# Edits to a minibinder against a Sphingomonas protein

The target was the Rho termination factor N-terminal domain-containing protein from Sphingomonas.

Target sequence, possibly a single domain: MKKIYLIGAAMVGTKLRYPSDGVIETSPEQADDLVKAGLARVDDLDSLKVDELRAIALAESVSVGPAVLKDDLIAAIRARRQNKA

Starting binder sequence: SRKKRIVREIQKVLAQMIKKVRADKKSSAKEKKAKITRVEQIGEPADYFGSIGPSAQRILIKAMLEKAAALGEKYPELEKLSLKLLKVARKLEN

Backbone model:
Amino acid sequence: MKKIYLIGAAMVGTKLRYPSDGVIETSPEQADDLVKAGLARVDDLDSLKVDELRAIALAESVSVGPAVLKDDLIAAIRARRQNKA
Amino acid sequence: SRKKRIVREIQKVLAQMIKKVRADKKSSAKEKKAKITRVEQIGEPADYFGSIGPSAQRILIKAMLEKAAALGEKYPELEKLSLKLLKVARKLEN
């Protein structure tokens, strides 16, 4: 299973899904197809270092405090992606 | 250093964009503020380059390139400067 987030509305399996659905887990093959089509991006936040997560937060305009835990940083980025799209 | 020179070149292009937006007599103050805010958001990651590691730098470079391309698509009057910005910023990928 691979984690993705949608850029716009897309068929995932037999169901129409939306960016507001948040993180979607699907087969690696389907994830690759959606990413190649420009409809999704990979969510690899759980595997990233704190400085990489802070770079993503800055790039995606997510405001975070200096003392937040890694899990809080991940949750903030995911919440922004879910609401911004 | 090479990356430091490229970052300064990026900042010069961003300053040219802001100057052009401010000089445009056809835009309202509200429109100018919106354009300047977008331009400043592109440059914000450059302030952090010296304090982060290479993998974080690559994330910020990718974001900068995406925002620069989007800027030129949204504001045709900035298209030529956004293309110049993309050229310079792509040097950071090497």

Every structure and outcome here came from computed predictions of the interface, with no affinity measured.

1. We begin with Leu60→Ala, in the binder's third helix, where the leucine rested against target Ala55 and Leu58. Predicted binding was weaker, and the starting design remained the running best. The model could not place this mutant with confidence, perhaps because a lone methyl group left that hydrophobic patch uncovered.

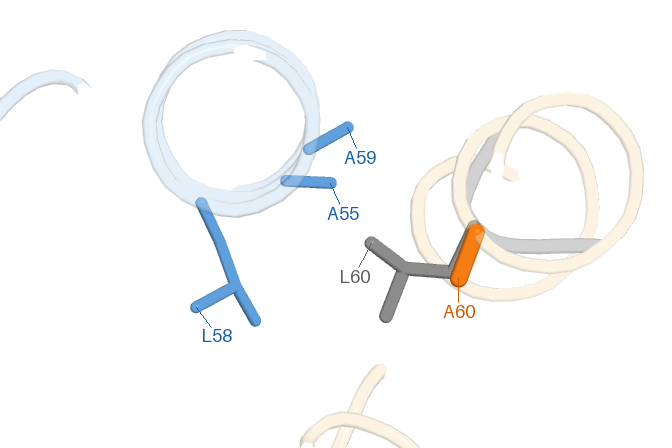
Leu60→Ala overlaid on the earlier pose, with the old side chain gray, the new one orange, and target Ala55, Leu58 and Ala59 blue. The close-ups each come from a single predicted structure, whose polar contacts are dashed; the discussion ignores those that don't recur across predictions.

2. One turn earlier, Ala56→Val enlarged a binder residue that sat against target Asp51 and Glu52. The mutant underperformed in silico and was dropped. No reliable pose emerged; the helices may have approached too closely here to admit a branched side chain.

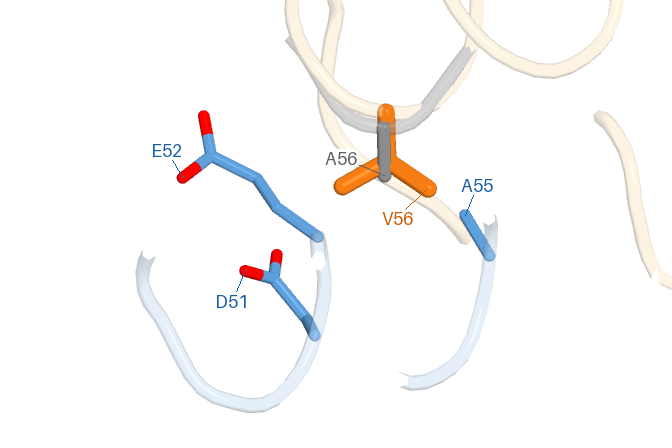
Ala56→Val overlaid on the earlier pose, beside target Asp51, Glu52 and Ala55.

3. Next door, Ser55→Lys replaced a serine that touched target Glu52 and hydrogen-bonded to it. This edit was predicted to improve binding and was carried forward. The lysine lay against Glu52 without the hydrogen bond. Its flexible chain and positive amine plausibly suited this acidic spot, although no salt bridge was seen.

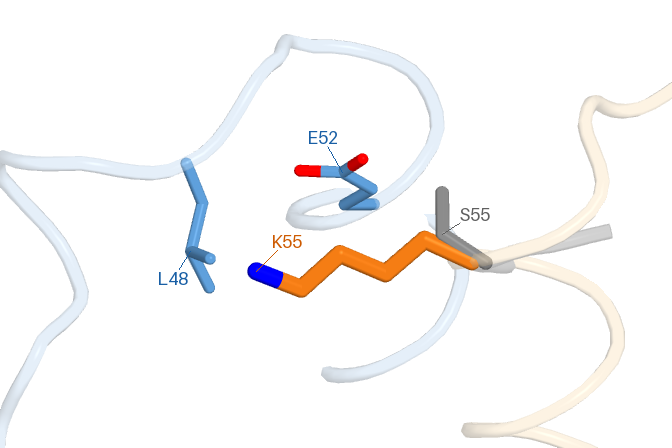
Ser55→Lys with target Leu48 and Glu52.

4. Ile59→Tyr changed a third-helix residue nestled among target Glu52, Ala55 and Ile56. The predicted loss was large, so isoleucine stayed. The model found no convincing arrangement, which suggested that a long ring with a polar tip fitted poorly where a compact hydrocarbon had been.

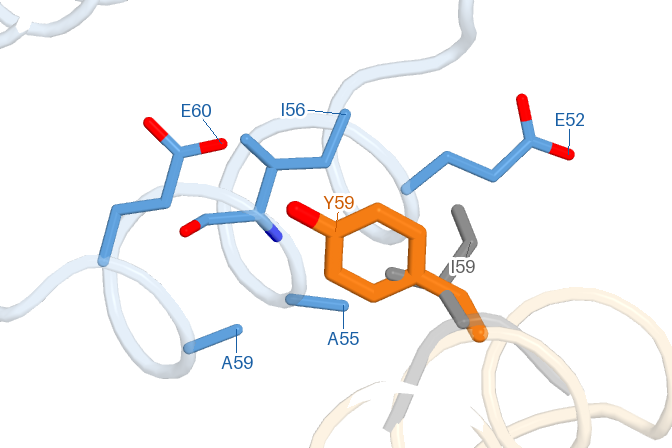
Ile59→Tyr superimposed on the earlier pose, with target Glu52, Ala55, Ile56, Ala59 and Glu60.

5. Farther along that helix, Lys67→Glu reversed the charge of a residue hydrogen-bonded to the backbone of target Ala59. By the model, this mutant was far less likely to bind, and it was discarded. Its pose was uncertain. Glutamate cannot donate a hydrogen bond to a backbone carbonyl, and it may also have been repelled by the acidic target helix.

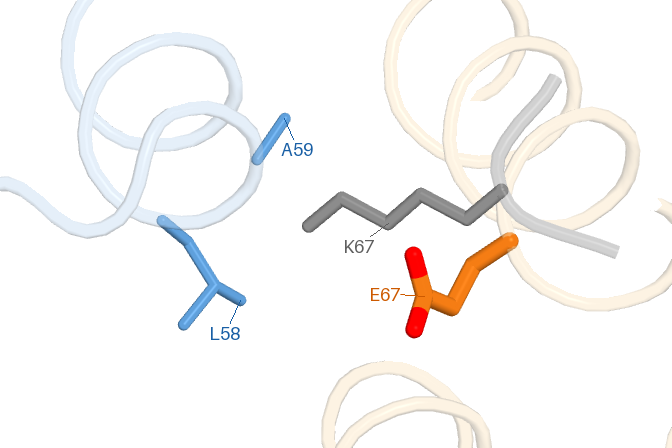
Lys67→Glu with target Leu58 and Ala59.

6. In the binder's second helix, Glu44→Asp shortened a side chain that leaned on target Leu58. Predicted binding was about the same, and the running best kept glutamate. The aspartate made no lasting contact, and binder Pro45 and Tyr48 also lost touch with Leu58. Apparently these contacts contributed little.

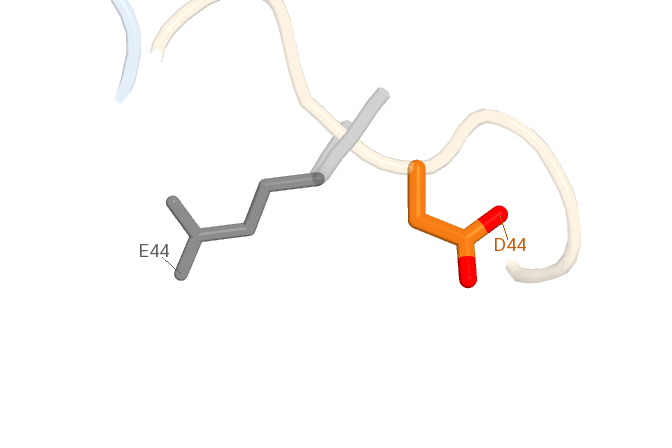
Glu44→Asp, with the old binder overlaid on the new pose and no target residue near enough to draw.

7. Lys67→Ile put a hydrophobic residue in place of the lysine that reached the backbone of target Ala59. It underperformed by a wide margin in silico and was set aside. There was no trustworthy pose to inspect, but the lost hydrogen-bond donor offered an explanation shared with the glutamate mutant.

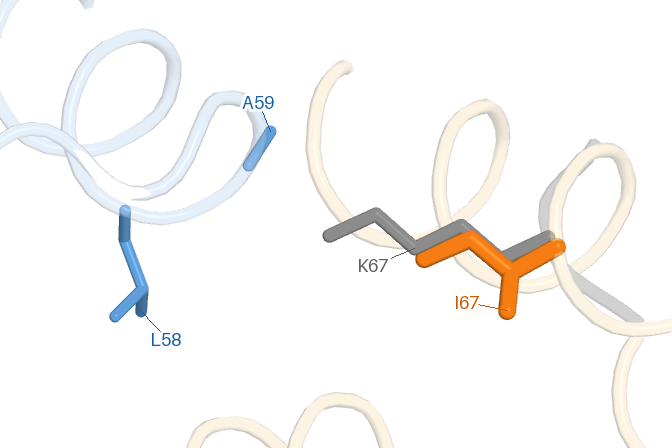
Lys67→Ile laid over the earlier pose, near target Leu58 and Ala59.

8. Lys55→Ala trimmed the binder lysine lying against target Glu52. The edit was predicted to impair binding, so lysine remained. The model did not settle on a pose, possibly because alanine offered that glutamate neither reach nor a complementary charge.

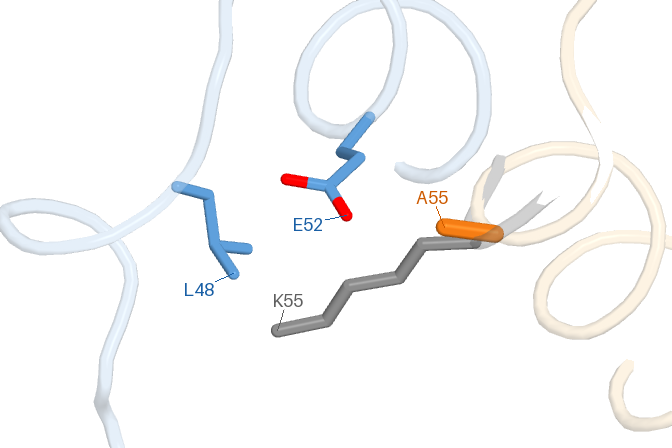
Lys55→Ala with target Leu48 and Glu52.

9. Back in the second helix, Pro45→Ser replaced a proline in contact with target Leu58. The result was a predicted gain, and this mutant became the running best. The serine only grazed Leu58, and binder Glu44 lost its contact there, while binder Tyr48 gained one with target Arg54. Removing the rigid proline may have let the helix settle differently.

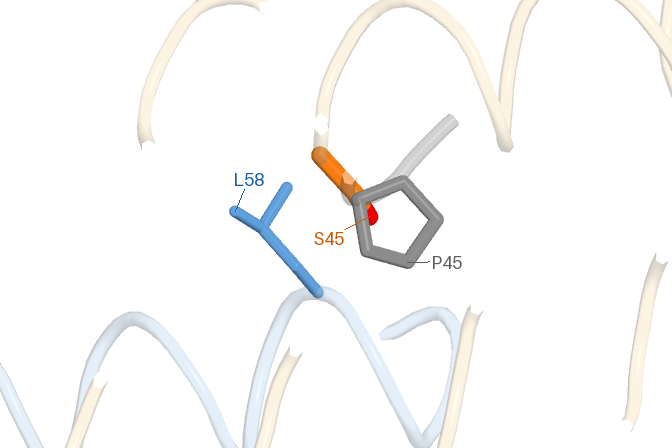
Pro45→Ser with target Leu58.

10. Lys67→Ser put a small polar residue where the lysine now hydrogen-bonded to the backbone of target Leu58. Predicted binding weakened, and the edit was not kept. Serine held no steady contact, and binder Ile59 came away from target Glu52. A hydroxyl can donate a hydrogen bond, but this one probably could not reach.

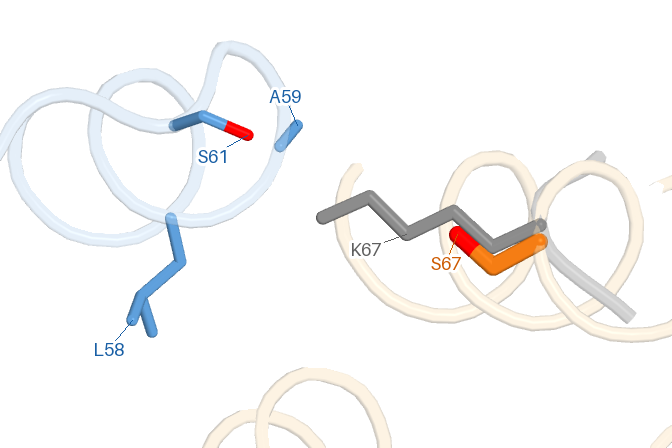
Lys67→Ser with target Leu58, Ala59 and Ser61.

11. Ala63→Glu altered a third-helix alanine that sat against target Ala59. This brought a large predicted loss, leaving the running best unchanged. The glutamate still touched Ala59, so the contacts alone did not explain the result. One possibility was the cost of pressing a charged group against a nonpolar surface.

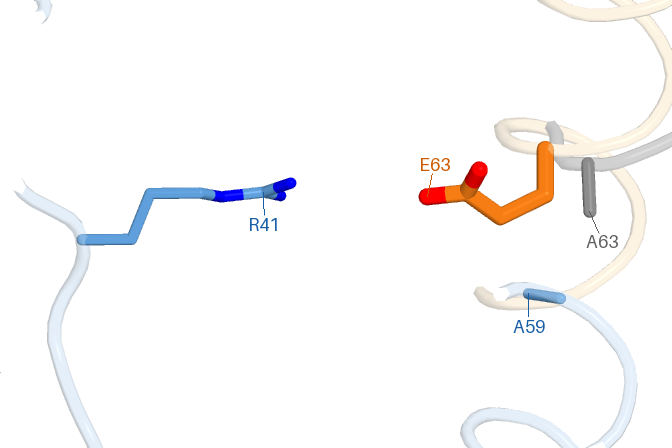
Ala63→Glu with target Arg41 and Ala59.

12. Lys55→Arg exchanged one positive residue for another at the contact with target Glu52. The model rated the mutant less likely to bind, and lysine was retained. Arginine also lay against Glu52, leaving the difference unexplained by contacts. Charge alone seemed insufficient, and the broad guanidinium group may have fitted less well than an amine.

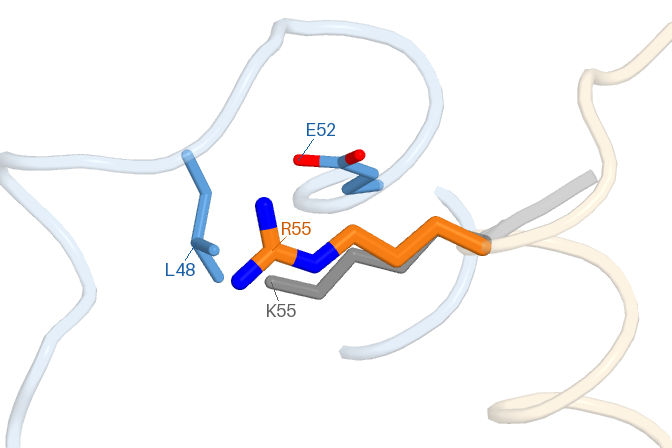
Lys55→Arg with target Leu48 and Glu52.

13. Leu60→Glu introduced an acid where the binder's leucine covered target Ala55 and Leu58. Predicted binding was much weaker, and the mutant went no further. It could not be reliably positioned. Together with the alanine result, this pointed to a need for hydrophobic bulk here.

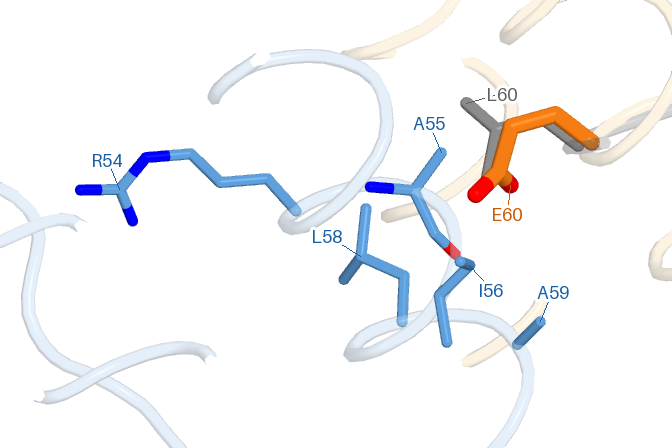
Leu60→Glu overlaid on the earlier pose, with target Arg54, Ala55, Ile56, Leu58 and Ala59.

14. Lys55→Thr swapped the lysine alongside target Glu52 for a short, branched, polar residue. The mutant underperformed the running best in silico and was dropped. Threonine preserved the contact, but presumably lacked the combination of length, flexibility and charge that lysine supplied.

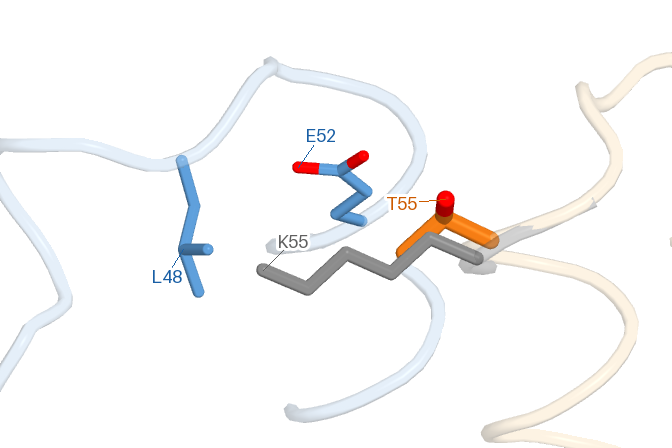
Lys55→Thr with target Leu48 and Glu52.

15. Tyr48→Asp removed a second-helix ring that rested on target Arg54 and Leu58. Predicted binding was essentially unchanged, and tyrosine stayed. The aspartate found no consistent partner on the target, which suggested that the ring's contacts were dispensable in this design.

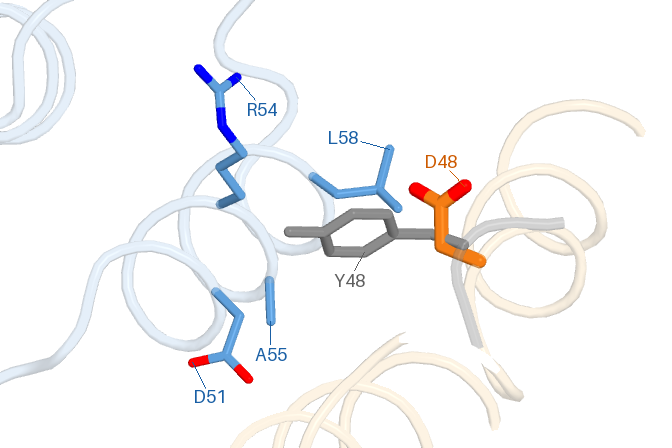
Tyr48→Asp with target Asp51, Arg54, Ala55 and Leu58.

16. In the loop leading into the binder's third helix, Ile52→Ala shrank a side chain that pressed on target Asp51. This mutant far outperformed the running best in silico and replaced it. The alanine only brushed Asp51. Removing hydrophobic bulk beside that carboxylate may have left it better solvated, or allowed the loop to sit more comfortably.

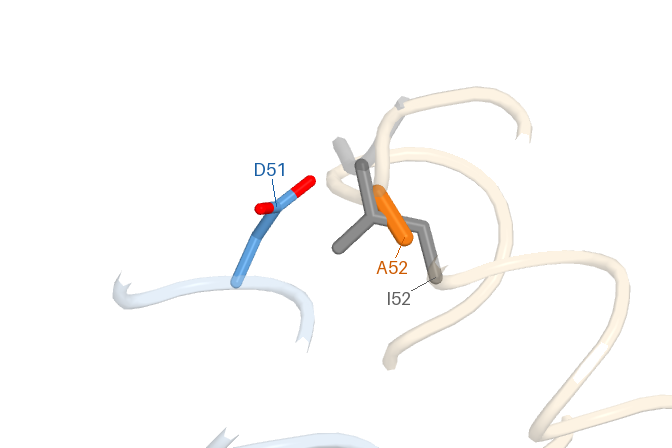
Ile52→Ala with target Asp51.

The best design overall carried Pro45→Ser + Ile52→Ala + Ser55→Lys. Its predicted binding was far stronger than that of the starting design, and its interface was modelled with confidence.

Final binder sequence: SRKKRIVREIQKVLAQMIKKVRADKKSSAKEKKAKITRVEQIGESADYFGSAGPKAQRILIKAMLEKAAALGEKYPELEKLSLKLLKVARKLEN

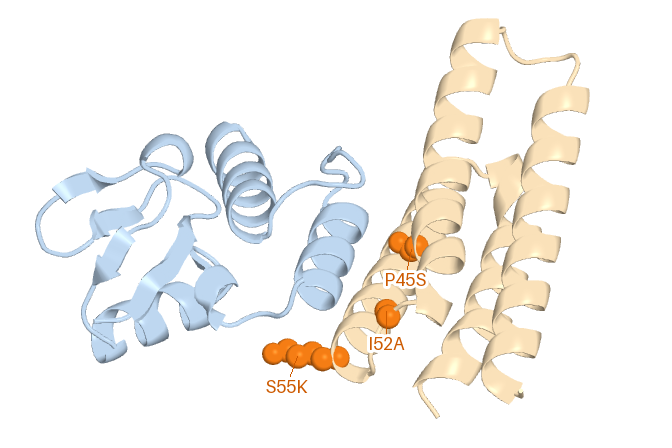
The whole final complex, with the target pale blue, the binder pale orange and the side chains that differ from the start as orange spheres.

So what did this target want from a binder? The predictions favored an interface carried by the binder's third helix, laid along the target helix from Asp51 to Ala59. At its center, they favored small residues at binder positions 56 and 63, with the larger aliphatic side chains of Ile59 and Leu60 between them. On either side they favored lysines: binder Lys55 against target Glu52, and binder Lys67 hydrogen-bonded to the backbone of target Leu58 and Ala59.

In the binder's loop, alanine was preferred to isoleucine at position 52, next to Gly53, whose backbone hydrogen-bonded to target Asp51 in the final model. The binder's second helix was more forgiving: serine was preferred to proline at 45, and aspartate was tolerated at 44 or 48.

The changes to avoid in the binder, by these predictions, were extra bulk at 56 or 59, less bulk at 60, an acid at 60 or 63, and replacement of either lysine, even by arginine at 55.